Q: How does a small protein grip a surface where flexible, positively charged side chains and polar loops are mixed with scattered hydrophobic groups? Any polar group it covers gives up water and needs a new partner. That is the problem for a 64-residue minibinder against this ASCH domain-containing protein.

Target sequence: MDHVAILRKARISKNDNLLGDILIGKKKIESRWYVNKISPWNQLNVGDHVYFKESGCSVTAVAVVSDVLQFENLTKESIKEILQKYGSKIAPGTTDEKLQKWGDKLINKRYCILVFLENVQKLEPFEINKKGYGISSAWLCVGKIESVRISSTSPQTTS

Starting binder: QEAIILKLFFDFLKSQGQKLSPDPEKQIQEFAIYLNKNPEVLKKHGLRGINVDNIEFFLLSYFD

A: The structures and binding outcomes discussed here all come from computational prediction, and none is measured. Each variant is compared with the parent, meaning the best design up to that point.

Q: The first variant is Gln29Ile/Ile50Asn. Binder Gln29 hydrogen-bonds to the backbone of target Lys105, and binder Ile50 rests against target Ile135. What happens?

A: The pair is predicted to improve binding and becomes the parent. Ile29 lies against Lys105, Asn50 has no consistent partner, and binder Asn54 gains a hydrogen bond to the Ile135 backbone. Isoleucine may suit the hydrocarbon stretch of the lysine, but neither substitution can be credited separately.

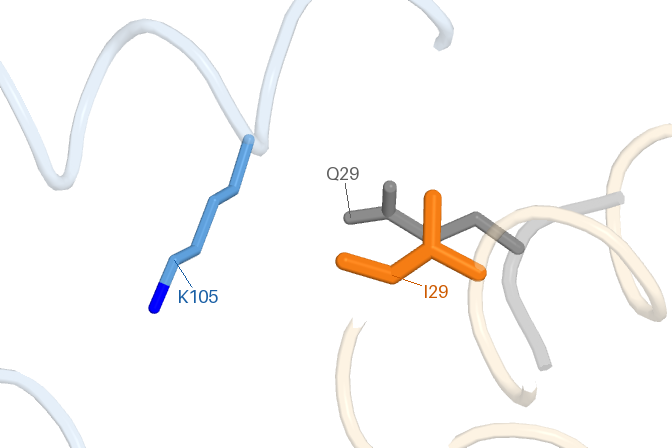
Gln29Ile beside target Lys105, with the old side chain gray, the new one orange and the target blue. Throughout, dashed lines are the polar contacts of just the one model drawn; a bond that most other predictions lack is treated as absent in the text.

Q: Binder Gly49, in the fourth helix, makes no lasting contact with the target. What does Gly49Val do?

A: The modelled interface improves, and Val49 is kept. Its backbone hydrogen-bonds to target Asn36, while neighboring binder Asn50 settles against target Ile38. Since the new bond uses the main chain, valine may help by restricting the conformations that glycine allows.

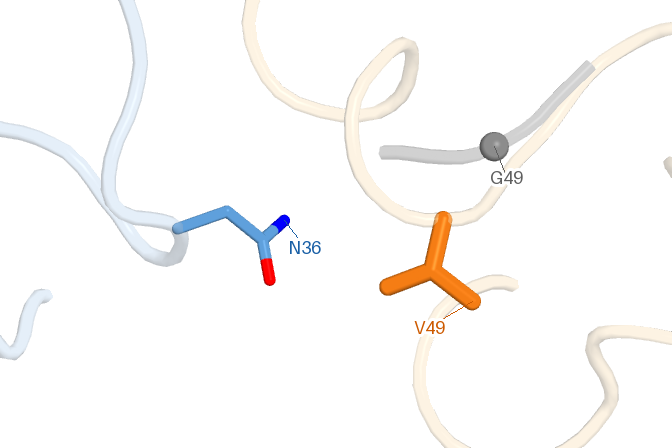
Gly49Val with target Asn36.

Q: What about Glu25Arg/Asn54Leu? Binder Glu25 forms salt bridges with target Arg8 and Lys105. Binder Asn54 lies along target Ser136 and Ser137, hydrogen-bonding to Ser137 and the Ile135 backbone.

A: This variant comes out far behind in the prediction and is dropped. It has no reliable placement on the target, so its contacts cannot be described. Arginine would face like charges and leucine cannot supply the amide's hydrogen bonds, so either could be responsible.

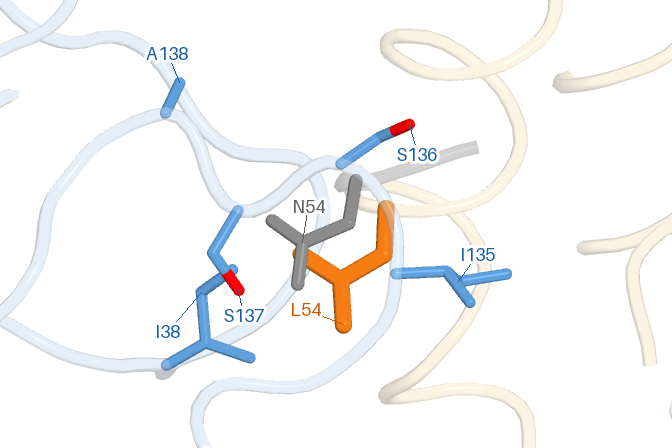
Asn54Leu with target Ile38 and the loop from Ile135 to Ala138.

Q: And Asn54Phe alone, replacing the same amide at the target's serine-containing loop?

A: It is predicted to impair binding severely, so Asn54 stays. Phe54 touches target Ile38, Ile135 and Ser137, but the amide's hydrogen bonds are gone, as is the bond from binder Ser61 to target Ser55. Hydrophobic contact apparently cannot compensate for leaving the loop's polar groups unpartnered.

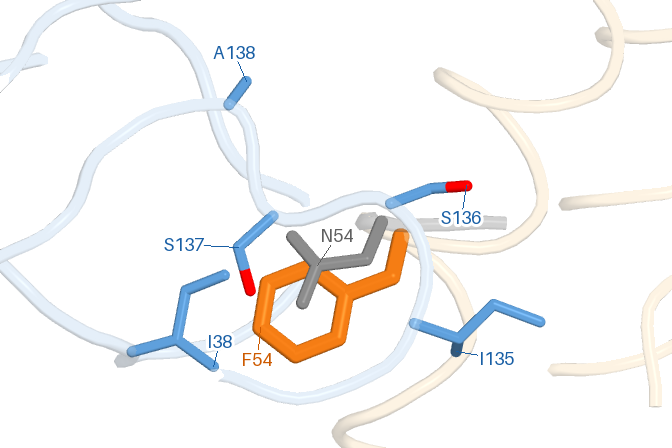
Asn54Phe with target Ile38, Ile135, Ser136, Ser137 and Ala138.

Q: Binder Lys7, in the first helix, has no regular target partner, while binder Asn50 leans on target Ile38. How does Lys7Ser/Asn50Ser fare?

A: It is about level by the score, and the parent stands. Ser7 also lacks a partner, and Ser50 only grazes target Asn36 and Ile38. Both original side chains may contribute little, unless opposing effects cancel.

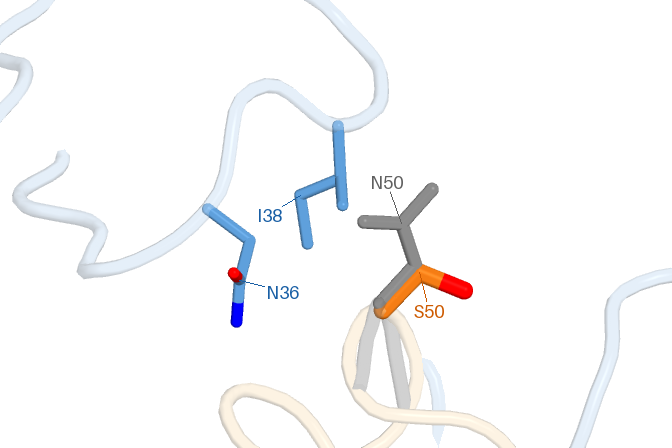
The Asn50Ser substitution of the pair, with target Asn36 and Ile38.

Q: What does Asn50Ser do by itself, at that same contact with target Ile38?

A: The prediction is essentially unchanged, and Asn50 remains. Serine again brushes target Asn36 and Ile38. This argues against cancellation in the pair and suggests that asparagine's closer contact is worth little.

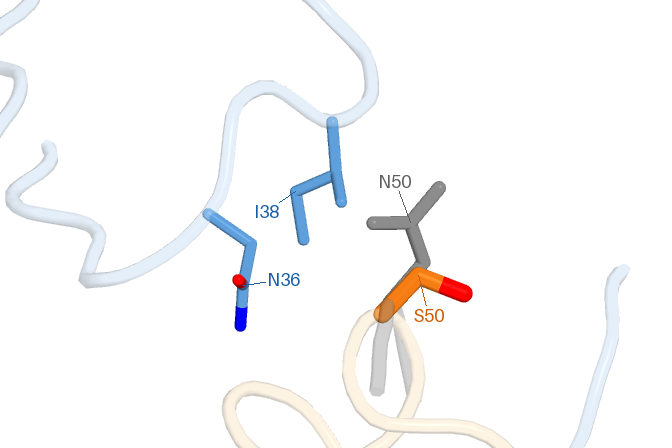
Asn50Ser alone, with target Asn36 and Ile38.

Q: The binder has its own Asn36, in the second helix, which only just reaches target Val35 and target Asn36. What follows from Asn36Gln?

A: That variant is superior by the score and becomes the parent. Gln36 sits against Val35 and hydrogen-bonds to target Asn36. The extra methylene probably carries the same amide chemistry far enough to engage the loop.

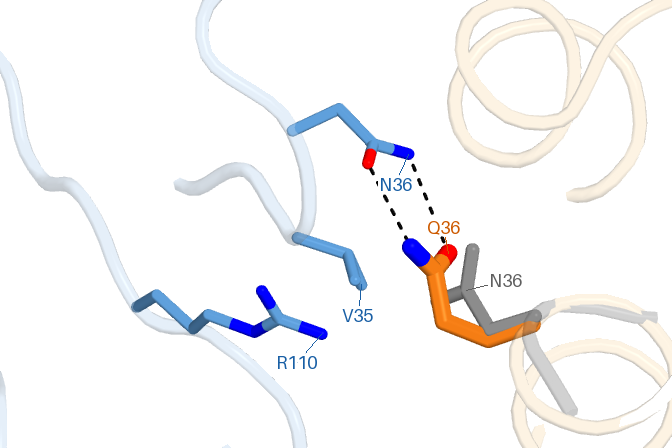
Binder Asn36Gln with target Val35, Asn36 and Arg110.

Q: Binder Leu60, in the fourth helix, lies against target Arg8. How does Leu60Ile compare?

A: The modelled interface deteriorates, so leucine is retained. Ile60 still meets Arg8, and the contacts do not explain the loss. Branching nearer the backbone may suit the helix or the local fit less well.

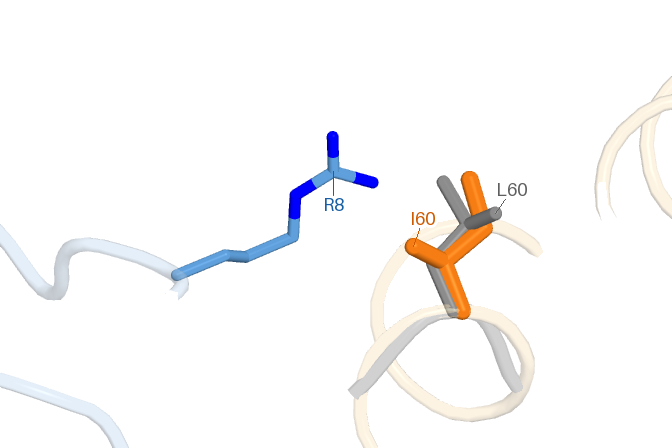
Leu60Ile beside target Arg8.

Q: On the same helix, binder Phe58 rests on target Ser136. What is the effect of Phe58Tyr?

A: Predicted binding hardly moves, and the substitution is not adopted. Tyr58 keeps the Ser136 contact, and binder Asn51 gains one with target Ile135. The shared ring probably does the same job, with the hydroxyl simply tolerated.

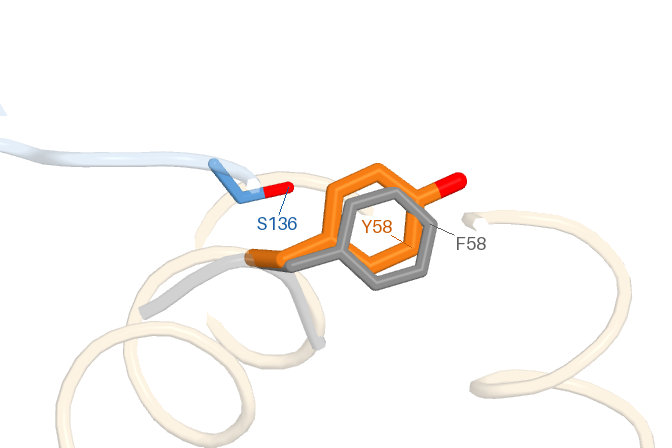
Phe58Tyr beside target Ser136.

Q: Binder Ala32, in the second helix, makes glancing contact with target Asn108. What about Ala32Ser?

A: It comes out even with the parent, which keeps alanine. Ser32 has the same marginal contact, and its hydroxyl appears to find no hydrogen-bond partner on the target.

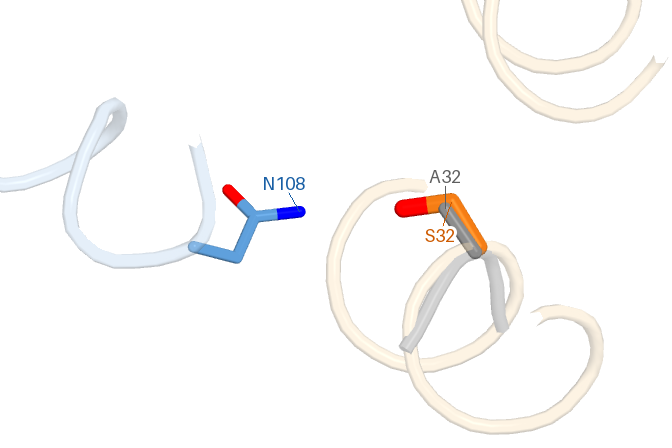
Ala32Ser beside target Asn108.

Q: Leu60Asp puts a carboxylate where the binder's leucine meets target Arg8. How does that turn out?

A: It is inferior by the score and is set aside. Asp60 touches Arg8 and forms a salt bridge with it, but binder Glu25 loses its own bridge to that arginine, so the acids may be competing. Since isoleucine also falls behind, leucine's particular shape and preference for helices may be what matters.

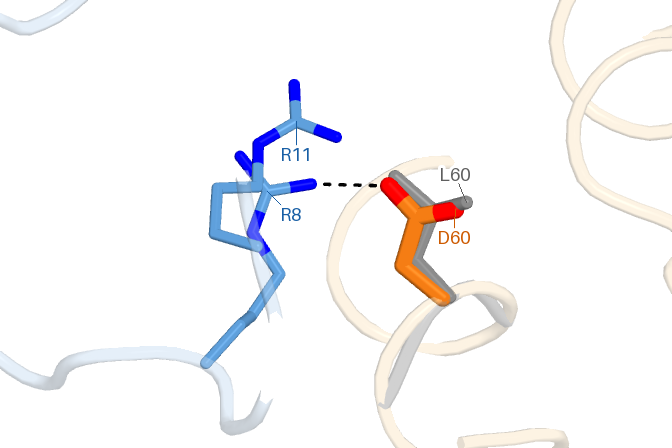
Leu60Asp with target Arg8 and Arg11.

Q: Binder Phe57, also in the fourth helix, nestles among target Ile6, Arg8 and Ala138. What happens with Phe57Leu?

A: The substitution is predicted to impair binding, and Phe57 stays. Leu57 only skims target Arg8, Ser136 and Ala138. Binder Glu56 gains a hydrogen bond to target Asn108, but the binder loses Gln1's contact with Ile135, Glu25's bridge to Arg8 and Asn54's packing against Ser137. The broad ring likely fills space that leucine cannot, helping seat the rest of the interface.

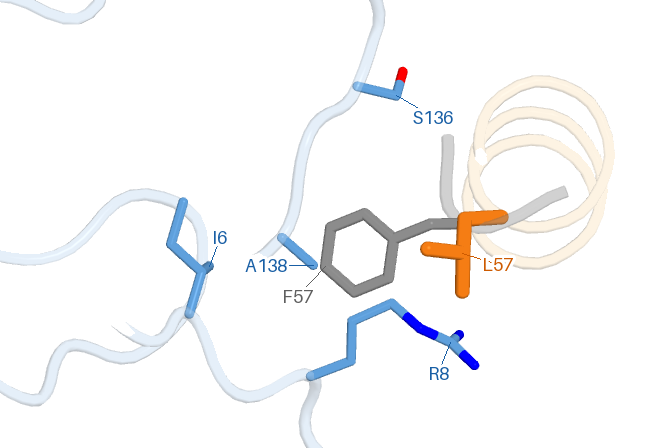
Phe57Leu with target Ile6, Arg8, Ser136 and Ala138.

Q: One turn away, binder Asp53 contacts target Tyr34, Val35 and Ile38. It hydrogen-bonds to the target backbone at Val35 and Asn36, and to that asparagine's side chain. What does Asp53Glu do?

A: The modelled interface deteriorates sharply, so aspartate is kept. Glu53 preserves the packing and backbone bonds, and binder Asn54 gains contact with target Ile135. However, both Glu53 and binder Gln36 lack the parent's hydrogen bonds to the side chain of target Asn36. The added length probably disturbs a closely spaced network, even though the charge is the same.

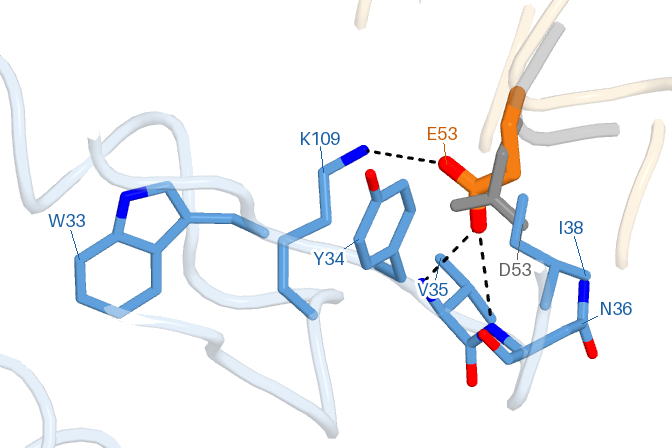
Asp53Glu with target Trp33, Tyr34, Val35, Asn36, Ile38 and Lys109.

Q: How about Asn50Thr, where the binder's asparagine sits against target Ile38?

A: The prediction shows no real difference, and the parent is unchanged. Like serine, threonine makes only faint contact with target Asn36 and Ile38. This position seems indifferent among these small polar side chains.

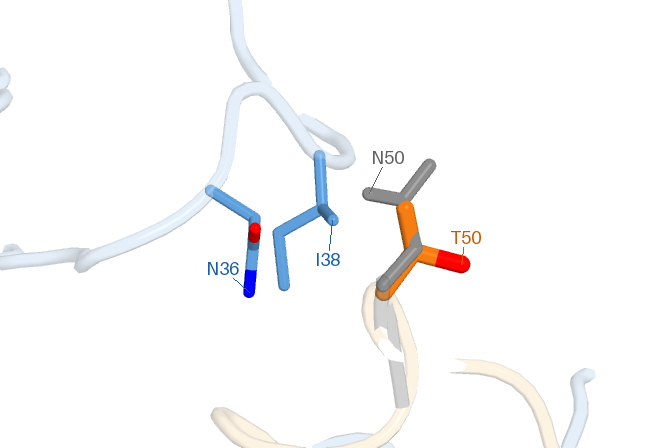
Asn50Thr with target Asn36 and Ile38.

Q: Asp53Tyr/Ser61Tyr replaces the binder aspartate bonded to target Val35 and Asn36, along with a serine lightly touching target Arg8 and Ser55. What is the result?

A: It is far inferior by the score and is discarded. The prediction yields no trustworthy bound arrangement. Exchanging the compact carboxylate for a bulky ring is a plausible cause, given the glutamate result, but Tyr61 could also contribute.

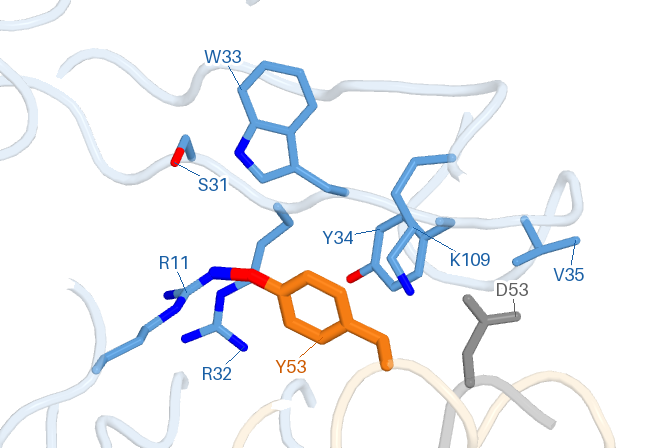
Asp53Tyr with target residues including Trp33, Tyr34, Val35 and Lys109.

Q: Binder Glu2, in the first helix, brushes target Ser136. What does Glu2Asp change?

A: Expected binding stays about the same, and Glu2 remains. Asp2 touches Ser136 just as lightly, so the acid's length seems unimportant at such a peripheral contact.

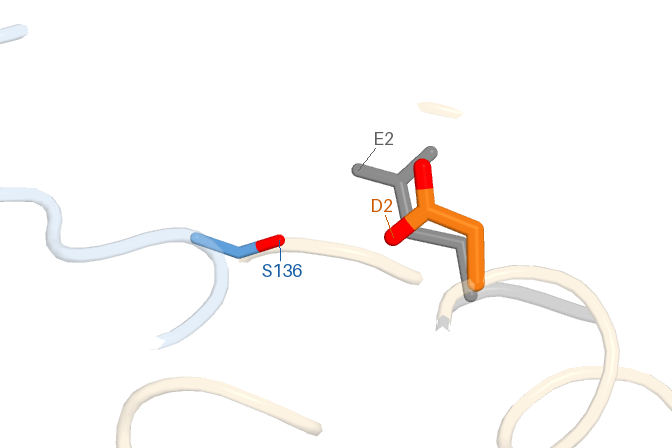
Glu2Asp beside target Ser136.

Q: Which design is best overall?

A: The one carrying Gln29Ile/Asn36Gln/Gly49Val/Ile50Asn. It comes out far ahead of the starting binder in the prediction, and its interface is modelled with confidence.

Final sequence: QEAIILKLFFDFLKSQGQKLSPDPEKQIIEFAIYLQKNPEVLKKHGLRVNNVDNIEFFLLSYFD

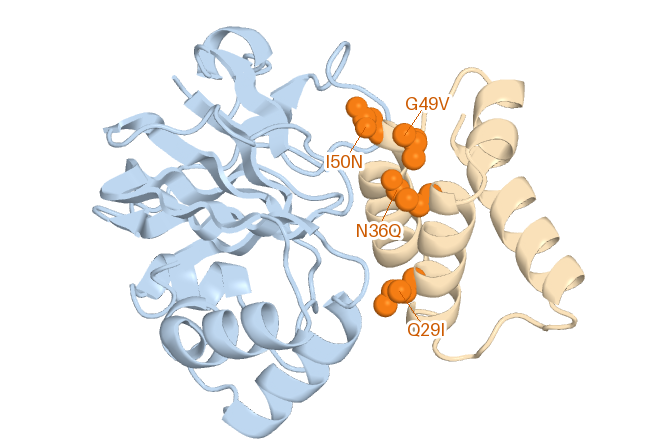
The whole final complex, with the target pale blue, the binder pale orange and side chains that differ from the start as orange spheres.

Q: What does this target want from a binder?

A: The predictions favor a fourth helix with short polar side chains matched to the target's loops: Asp53 at target Val35 and Asn36, and Asn54 at target Ile135 and Ser137. Beside them, they favor an aromatic ring at binder position 57, against target Ile6, Arg8 and Ala138, and leucine at 60 against Arg8.

Around target Asn36, they prefer glutamine's reach at binder position 36 and valine over glycine at 49. Binder Ile29 and Asn50 are supported only as a pair. The binder's Glu25, Glu56 and Asp64 form modelled salt bridges with the target's basic residues, though no variant isolates their value. The modest changes tried at binder positions 2, 7, 32, 50 and 58 are tolerated.

The predictions argue against lengthening Asp53, replacing Asn54 with a bulky hydrophobic residue, shrinking Phe57, or exchanging Leu60 for isoleucine or aspartate. At these positions, fit appears to depend on exact length, shape and hydrogen bonding, and similar charge or hydrophobicity is not enough.